# Nanobody substitutions at the BolA interface

The target was the cell division protein BolA from Acidithiobacillaceae, or possibly one domain of it. The binding site spanned a helix, a neighbouring strand and the surface around them.

Target sequence: MSKTLLEKALREALTPELLEVRDRTEAHAGHSGASEGGHYELTVVSRRFEGLSALDRHRLVYDVSARIPHIHALAIRAWTPDEHAQRAARRSTGRSRPVVL

Starting nanobody (VHH) sequence: EVQLVESGGGVVQPGGSLRLSCAASGFTVSGSYLYWYRQAAGIERELIASIYGEGWIRYVKSVKGRFTISRDNSENTMYLQMNSLRAEDTGLYYCAKADRDIMIIYDKFTDLNIYWGQGTLVTVSS

Predicted complex (target, then binder):
Amino acid sequence: MSKTLLEKALREALTPELLEVRDRTEAHAGHSGASEGGHYELTVVSRRFEGLSALDRHRLVYDVSARIPHIHALAIRAWTPDEHAQRAARRSTGRSRPVVL
Amino acid sequence: EVQLVESGGGVVQPGGSLRLSCAASGFTVSGSYLYWYRQAAGIERELIASIYGEGWIRYVKSVKGRFTISRDNSENTMYLQMNSLRAEDTGLYYCAKADRDIMIIYDKFTDLNIYWGQGTLVTVSS
């Protein structure tokens, strides 16, 4: 399946400390036996992103992902371990991004 | 507050051109990830063009070569130049911004925090 190939490729290329590949493809029935996935949300936490701009990180993740067939949509989050830890601390204190501020 | 306001829609003949504008407030377009979507009647919104950060640009196949996304940082405005318009380009056109740290490549994700404009109508008819 594309998800398994995508996970393998991302682990090999980026050696992430955290990798989440969430299939967001909506199945017609909404149950087991869902249609083939093509819409993924990626969260990649890797030291390989240190010193890179956000765009450069996203392009690295995209370049790996683009080699996998049958991907129709991607949403990419790409953080260093320090950034990820910082975001986790913010969520535990109840601070989150303002919705319309 | 984050706001996006589209303008420049109208009625045009096949083969014609329009330039859409997306005026932004509450954030700077420079360095942002910004998107154009369109919605035909009875269809979900579809991503058609995107500009990321300092200028990496992507288009979907159906508009590539005909549409050009750009922005003017001094006007805090994104544009979509639409050339060689076709009847299937008819629809409501939206600009969009996702929360920081998220790159959207292809389609719309309904469970992401996305800021939308009100839309501007483009009608391509003979």
């Amino acid at each position: 399946m594309s998800k398994t190939l995508l996970e393998k490729a991302l682990r090999e290329a980026l050696t992430p400390e955290l990798l989440e590949v969430r299939d967001r493809t909506e199945a017609h029935a909404g149950h087991s036996g869902a249609s083939e996935g093509g819409h993924y949300e990626l969260t990649v936490v890797s030291r390989r992103f240190e010193g890179l701009s956000a765009l450069d990180r996203h392009r690295l993740v995209y370049d790996v992902s683009a080699r996998i067939p049958h991907i129709h949509a991607l949403a990419i989050r790409a953080w260093t371990p320090d950034e990820h830890a910082q975001r986790a601390a913010r969520r535990s204190t109840g601070r989150s991004r303002p919705v319309v501020l | 507050e984050v706001q996006l306001v589209e303008s420049g829609g109208g009625v045009v003949q096949p083969g014609g051109s329009l330039r859409l504008s997306c005026a932004a407030s509450g954030f700077t377009v420079s360095g942002s990830y910004l998107y154009w979507y369109r919605q035909a009647a009875g269809i979900e919104r579809e991503l058609i063009a995107s500009i990321y950060g300092e200028g990496w640009i992507r288009y979907v196949k159906s508009v590539k070569g005909r549409f050009t996304i750009s922005r003017d940082n001094s006007e805090n405005t994104m544009y979509l130049q639409m050339n060689s318009l076709r009847a299937e380009d008819t629809g409501l056109y939206y600009c969009a911004k996702a929360d920081r740290d998220i790159m959207i490549i292809y389609d719309k994700f309904t469970d992401l925090n996305i800021y939308w404009g009100q839309g501007t109508l483009v009608t391509v008819s003979s």

The target's helix presented Leu55, His58, Arg59 and Tyr62, and its strand presented Ala73 through Arg77. Numbering is sequential along each chain and follows no antibody scheme. All structures and outcomes were predicted by computation, and none was checked by experiment. Each design made the binder substitutions named in its heading to the best design so far, called the reference, and was compared with it.

## 1. Tyrosine 106 to tryptophan

Tyr106, in the binder's CDR3 loop, rested against target Ala73. The tryptophan variant's predicted affinity for the target was about the same, and the starting design remained the reference. The larger ring lay against target Leu74 instead, apparently trading one nonpolar contact for another of similar worth.

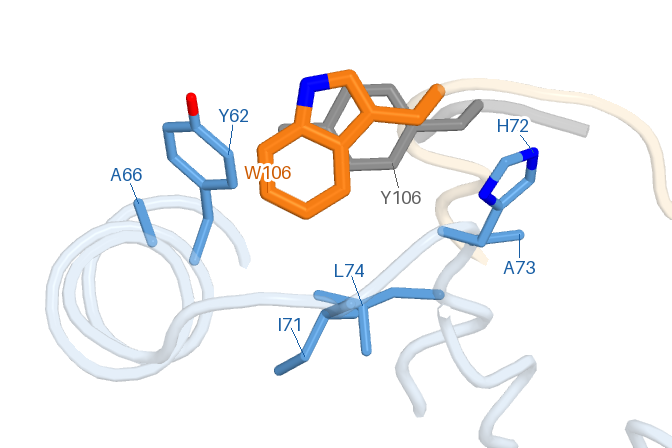
Tyrosine 106 (gray) to tryptophan (orange), with target residues including Ala73 and Leu74 in blue. In every panel, a dashed line is a polar contact in that particular model; the text follows the consensus of the predictions, so the two can differ.

## 2. Arginine 100 to glutamate and lysine 108 to proline

Neither CDR3 residue had a steady contact with the target. The predicted effect of the pair on binding was positive, and this design became the reference. Pro108 settled against target His28, while Glu100 only grazed target His58. Proline may have stiffened the loop, and shedding positive charge may have suited an arginine-rich site, but neither substitution was tested alone.

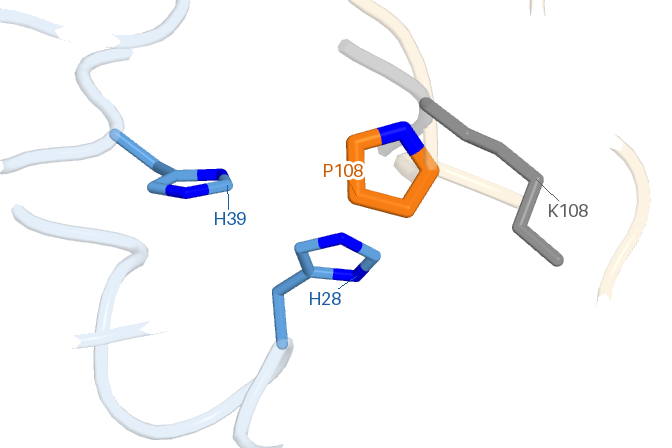
Lysine 108 to proline, with target His28 and His39.

## 3. Tyrosine 52 to serine

Tyr52, in CDR2, made only glancing contact with target Leu55. The main point about serine here was that it greatly weakened the modelled interaction, and it was not kept. The variant could not be placed reliably on the target. So slight a contact does not explain the loss; the ring may have supported neighbouring binder side chains.

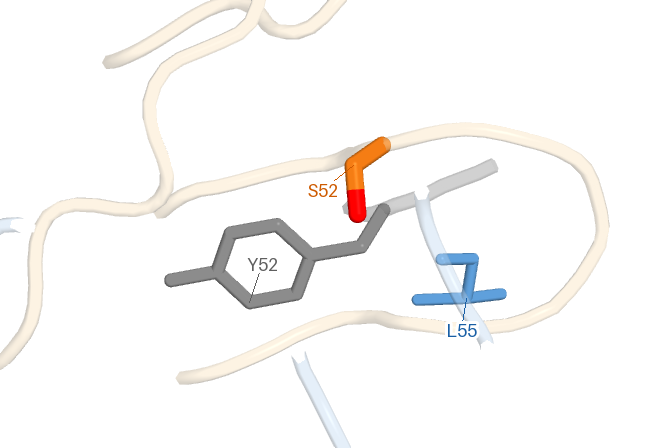
Tyrosine 52 to serine, beside target Leu55.

## 4. Tryptophan 56 to arginine and isoleucine 104 to proline

Trp56, in CDR2, covered target Leu55, Arg59 and Tyr62, while Ile104, in CDR3, brushed target Leu74 and Ala75. The variant's predicted affinity fell sharply, and the reference stood. No dependable binding arrangement emerged. Arginine could have repelled target Arg59, and proline could have distorted the stretch of CDR3 that paired with the target's strand. Either might have been enough.

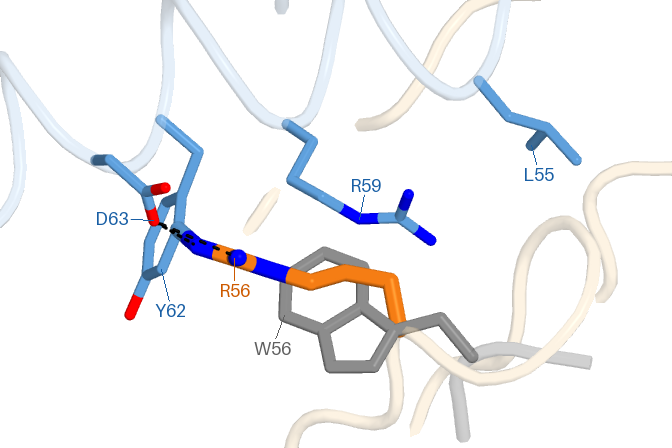
Tryptophan 56 to arginine, with target Leu55, Arg59, Tyr62 and Asp63.

## 5. Tyrosine 33 to leucine and aspartate 101 to leucine

Tyr33, in CDR1, hydrogen-bonded to the backbone of target Ala54 and Leu55, and both bonded to and lay against target His58. Binder Asp101 leaned on target Trp79 and hydrogen-bonded to it. The computed effect of the two leucines on binding was strongly negative, and both were dropped. The complex had no reliable structure. Leucine's side chain cannot form hydrogen bonds, which probably mattered, although the cost could not be divided between the positions.

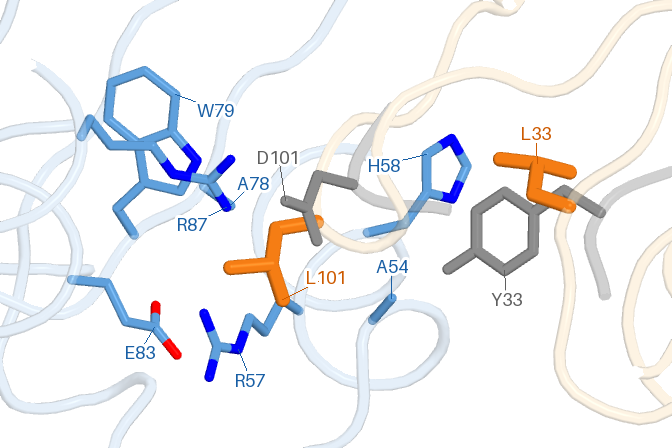
Tyrosine 33 and aspartate 101 to leucine, with target residues including Ala54, His58 and Trp79.

## 6. Glutamate 54 to tryptophan and aspartate 111 to glutamine

Binder Glu54 just reached target Leu55, and binder Asp111 sat near the like charge of target Glu41. This pair was predicted to weaken the interaction and was not carried forward. Neither new side chain held a steady contact. Elsewhere, binder Asp107 and Phe109 gained packing against target His28 and Glu41 respectively, while binder Ile102 lost its packing against target Ala75. Any relief of charge repulsion was apparently outweighed.

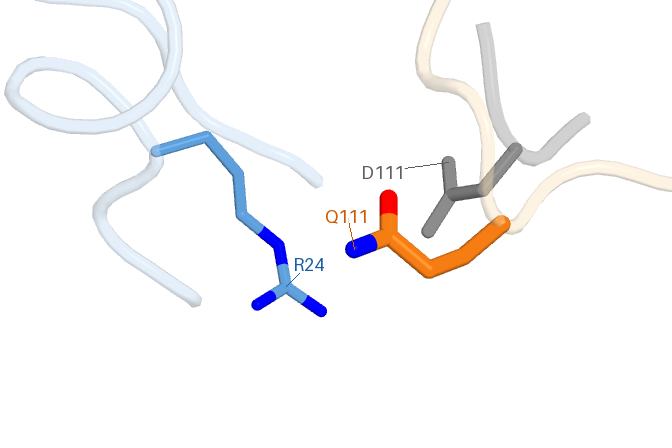
Aspartate 111 to glutamine, with target Arg24.

## 7. Tyrosine 106 to phenylalanine

In the reference, binder Tyr106 hydrogen-bonded to target Ser32 and lay against target His72 and Ala73. The phenylalanine variant's predicted affinity increased, and it became the reference, retaining Glu100 and Pro108. Phe106 only skimmed His72 and Ala73, and binder Ile105 lost its packing against target Leu74. These thinner contacts do not explain the gain, though they suggest that the hydroxyl was dispensable.

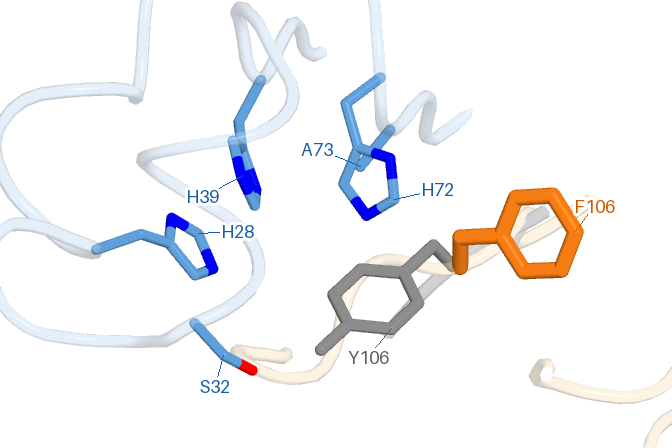
Tyrosine 106 to phenylalanine, with target residues including Ser32, His72 and Ala73.

## 8. Phenylalanine 109 to glutamate

Phe109, in CDR3, pressed against target Arg24 and His28, and its backbone hydrogen-bonded to that histidine. The expected effect of glutamate on binding was negative, so phenylalanine stayed. Glu109 made only faint contact with target Arg24, Ala27 and His28, and packing shifted along the rest of the loop. A broad ring seemed more useful here than a negative charge, even with an arginine nearby.

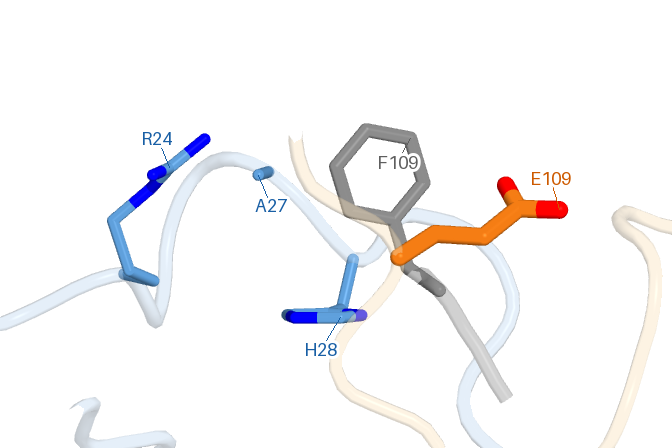
Phenylalanine 109 to glutamate, with target Arg24, Ala27 and His28.

## 9. Tyrosine 33 to aspartate and tyrosine 52 to glutamate

Binder Tyr33 hydrogen-bonded to target Ala54, Leu55 and His58, while binder Tyr52 lightly touched Leu55. The two acids greatly weakened the predicted interaction, and the reference was unchanged. The binder's position became uncertain. Replacing two rings with smaller charged groups probably removed packing and put charge beside a nonpolar leucine, in keeping with the earlier losses involving these positions.

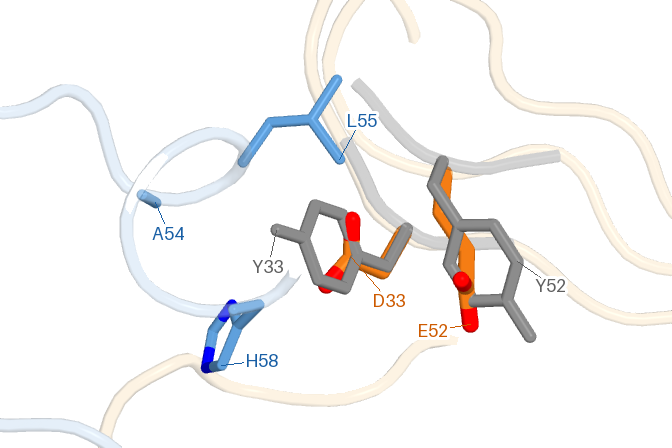
Tyrosine 33 to aspartate and tyrosine 52 to glutamate, laid onto the reference's pose beside target Ala54, Leu55 and His58.

## 10. Tyrosine 33 to histidine

Binder Tyr33 linked target His58 with the backbone of target Ala54 and Leu55. The histidine variant's computed affinity decreased, and tyrosine was retained. His33 kept a hydrogen bond to His58 and rested on Leu55, but both backbone bonds disappeared. The shorter ring probably could not reach as far as tyrosine's hydroxyl, so it did only part of the job.

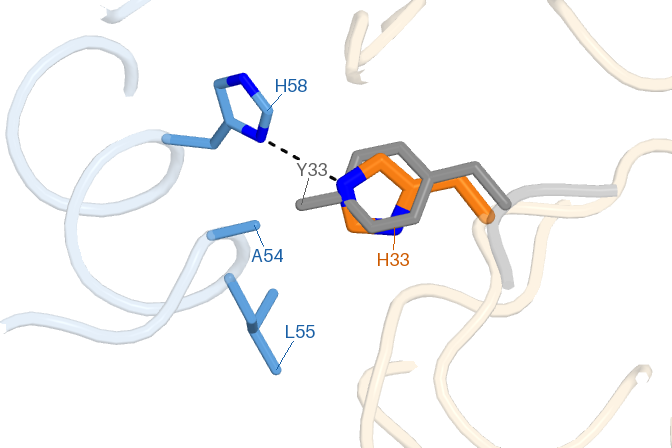
Tyrosine 33 to histidine, with target Ala54, Leu55 and His58.

## 11. Aspartate 101 to tyrosine and aspartate 111 to tyrosine

In this reference, binder Asp101 loosely bordered target Ala54, His58, Ile76, Arg77 and Trp79, and binder Asp111 formed a salt bridge with target Arg24. The modelled effect of the tyrosines on binding was strongly negative, and neither was kept. Tyr101 made only marginal contacts. Tyr111 lay against target Arg24, His28 and Glu41 and hydrogen-bonded to the last two. Losing the salt bridge, or two negative charges near a basic surface, may have outweighed those additions.

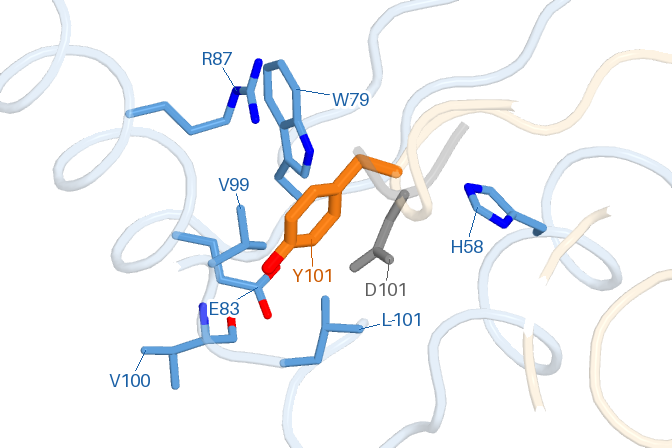
Aspartate 101 to tyrosine, with target residues including His58, Trp79, Arg87 and Val99.

## 12. Methionine 103 to lysine

Met103, in CDR3, nestled against target His58 and Ile76 and shared a backbone hydrogen bond with Ile76. The key result for lysine was that it severely weakened the predicted interaction, so methionine stayed. No trustworthy placement of the binder was found. Lysine is similar in length, but its charge was probably costly to bury between the target's helix and strand.

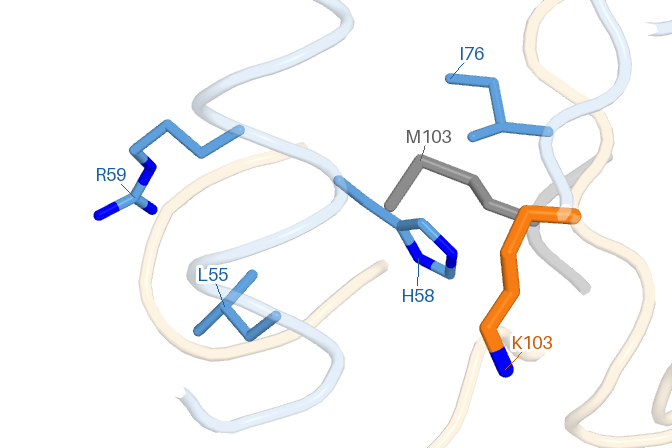
Methionine 103 to lysine, with target Leu55, His58, Arg59 and Ile76.

## 13. Aspartate 107 to arginine

Binder Asp107 hydrogen-bonded to target His28 and sat against target Ala73. The arginine variant's expected affinity decreased, and the reference held. Arg107 instead bonded to target His31 and His39 and lay along the latter. Binder Pro108 lost its packing against His31, although other CDR3 residues gained contacts. The contacts give no clear explanation; a long, positive side chain may have suited this part of the loop poorly.

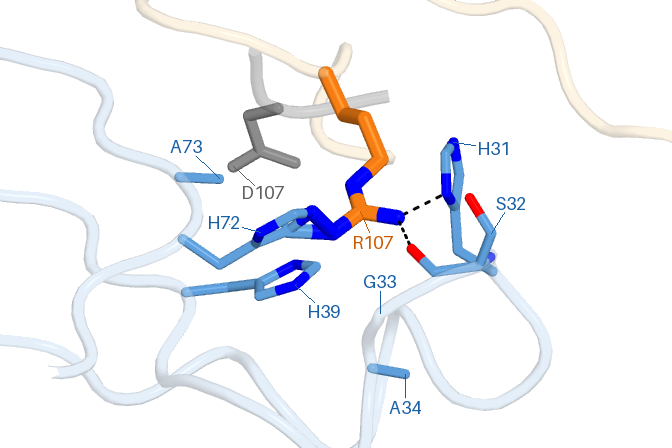
Aspartate 107 to arginine, with target residues including His31, His39 and Ala73.

## 14. Arginine 58 to tyrosine and isoleucine 104 to leucine

Binder Arg58, in CDR2, grazed target Tyr62, and binder Ile104 grazed target Leu74 and Ala75. The predicted effect of the pair on binding was negative, and it was set aside. Tyr58 found no steady partner, while Leu104 fitted against Ala75. Binder Asp107 and Pro108 lost packing against target Ala73 and His31 respectively. Either the loss of arginine or a shift in CDR3 could have been responsible.

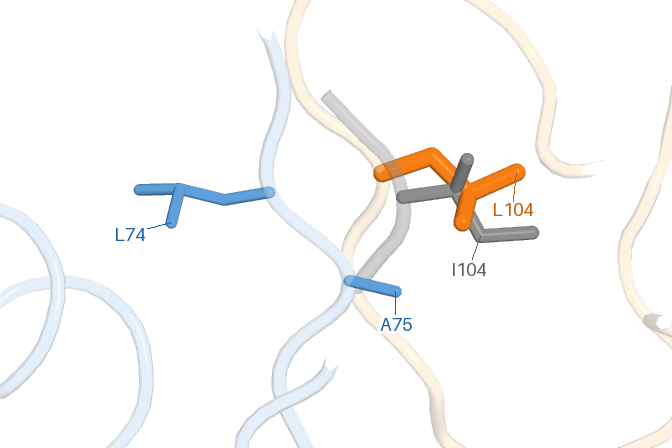
Isoleucine 104 to leucine, with target Leu74 and Ala75.

## 15. Isoleucine 105 to arginine

Binder Ile105 leaned on target Tyr62 and made a backbone-to-backbone hydrogen bond with target Leu74. Arginine was predicted to weaken the interaction greatly and was not kept. The variant had no convincing bound arrangement. A long, charged side chain probably fitted this nonpolar contact badly and may also have disturbed the backbone pairing.

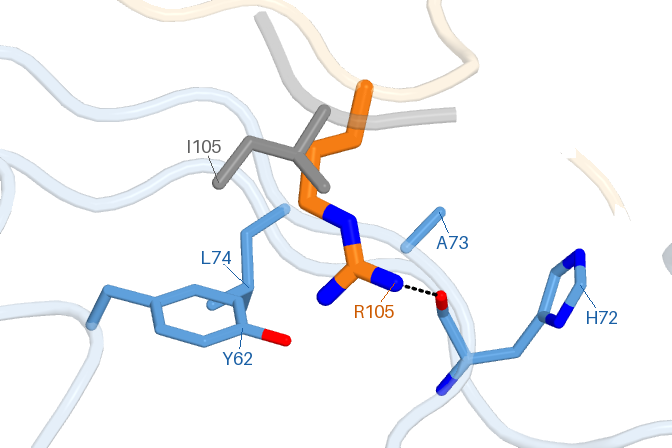
Isoleucine 105 to arginine, with target Tyr62, His72, Ala73 and Leu74.

## 16. Tryptophan 56 to tyrosine and phenylalanine 109 to tyrosine

Binder Trp56 spanned target Leu55, Arg59 and Tyr62, and binder Phe109 met target Arg24 and His28. The variant's modelled affinity decreased, leaving the reference in place. Tyr56 no longer packed against Tyr62, nor Tyr109 against Arg24, though their other contacts survived. Ring size and shape therefore seemed to matter beyond aromatic character, at one position or both.

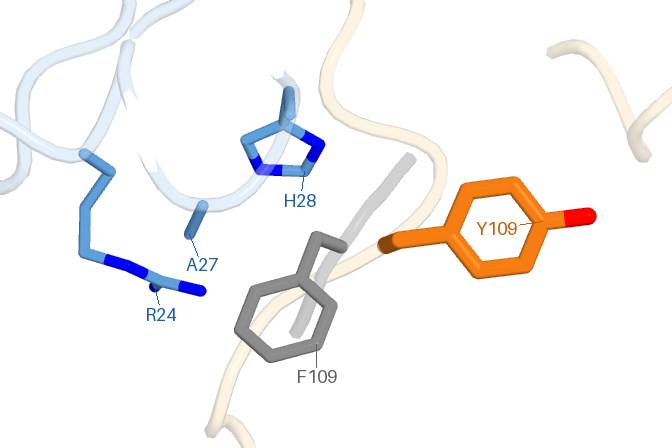
Phenylalanine 109 to tyrosine, with target Arg24, Ala27 and His28.

## 17. Tryptophan 56 to phenylalanine and methionine 103 to leucine

Binder Trp56 lay across target Leu55, Arg59 and Tyr62, and binder Met103 against target His58 and Ile76. The computed effect on binding was strongly negative, and both original residues stayed. Phe56 lost the Tyr62 contact, as tyrosine had, whereas Leu103 kept methionine's partners and backbone bond. That hardly explains so large a drop. Branched leucine may have fitted less well than flexible methionine, but it was not tested alone.

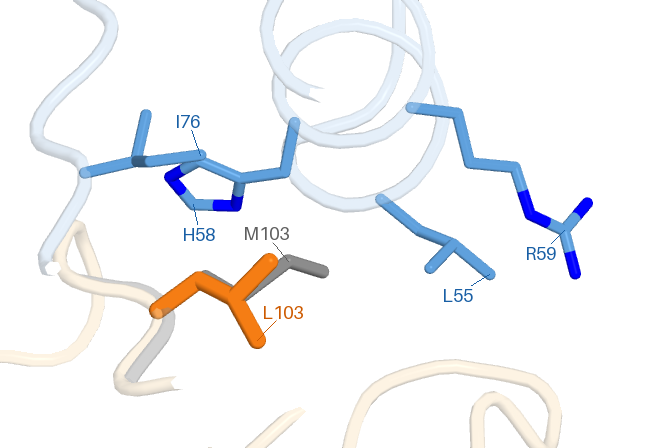
Methionine 103 to leucine, with target Leu55, His58, Arg59 and Ile76.

## 18. Tyrosine 33 to leucine and methionine 103 to leucine

Both binder residues rested on target His58, with Tyr33 hydrogen-bonded to the helix and Met103 to the strand. Together the leucines greatly weakened the expected interaction, and the reference stood. No bound structure could be assigned with confidence. Losing tyrosine's hydrogen bonds while reshaping a second contact with His58 probably undermined the centre of the interface.

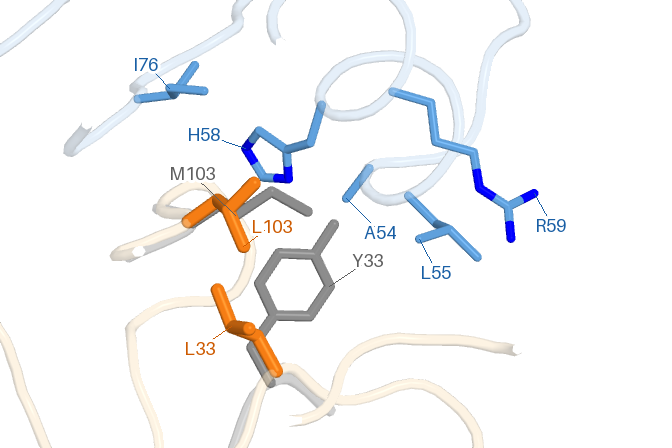
Tyrosine 33 and methionine 103 to leucine, with target residues including Ala54, Leu55, His58 and Ile76.

## 19. Phenylalanine 106 to aspartate and aspartate 107 to glycine

Binder Phe106 skimmed target His72 and Ala73, while binder Asp107 bonded to target His28 and rested on Ala73. The variant's predicted affinity increased, and it became the reference. Both new residues touched the target only lightly. However, binder Phe109 gained packing against target His39 and Ala73, and framework Glu46 gained a hydrogen bond to target Ser32, while binder Met103 lost its packing against target Ile76. Glycine's flexibility may have let the loop settle differently, though the aspartate could also have contributed.

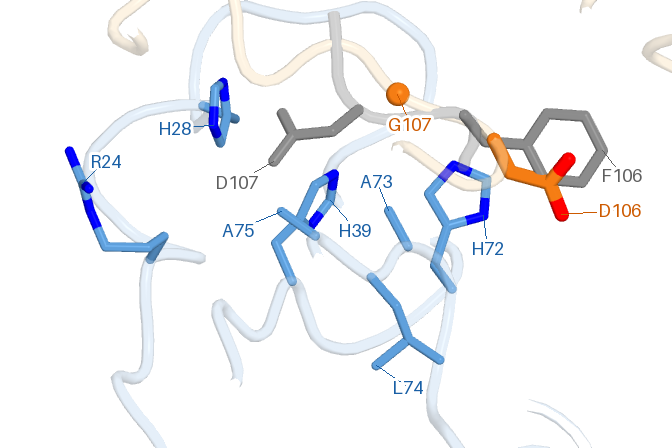
Phenylalanine 106 to aspartate and aspartate 107 to glycine, with target residues including His28, His39, His72 and Ala73.

## The final design

Design 19 was the best overall, with a confidently modelled interface and far better predicted binding than the start. It carried arginine 100 to glutamate, tyrosine 106 to aspartate, aspartate 107 to glycine and lysine 108 to proline.

Final sequence: EVQLVESGGGVVQPGGSLRLSCAASGFTVSGSYLYWYRQAAGIERELIASIYGEGWIRYVKSVKGRFTISRDNSENTMYLQMNSLRAEDTGLYYCAKADEDIMIIDGPFTDLNIYWGQGTLVTVSS

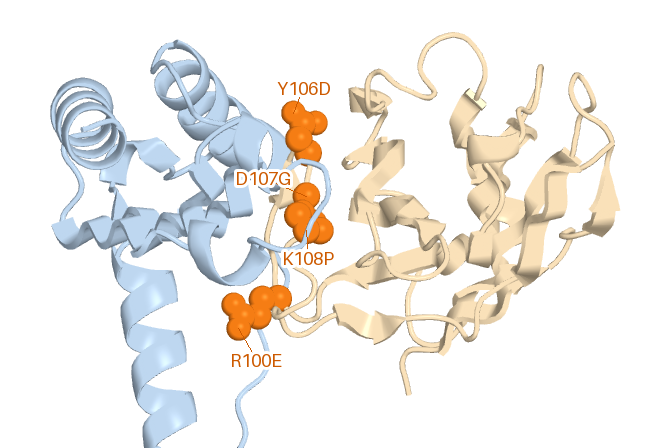
The final complex, with the target in pale blue, the binder in pale orange and side chains that differ from the start as orange spheres.

## What BolA wants from a binder

Against the target's helix, the predictions favored tyrosine at binder position 33, bonding to target Ala54, Leu55 and His58, and tryptophan at 56, broad enough to span target Leu55, Arg59 and Tyr62. Binder Tyr52 was worth keeping despite its slight contact. Along the strand, they favored nonpolar Met103 and Ile105 in the binder, with backbones paired to target Ile76 and Leu74.

Further along CDR3, they favored phenylalanine at 109, preceded by glycine and proline, while position 106 needed no ring. Acidic residues suited the target's arginines: in the final model, binder Glu100 and Asp111 formed salt bridges with target Arg87 and Arg24 respectively, though neither position was varied alone.

The predictions argued against positive charge at binder positions 103, 105 and 107, glutamate at 109, and smaller side chains at 33 and 52. Even conservative replacements at 56 and 103 fared poorly in the combinations tried.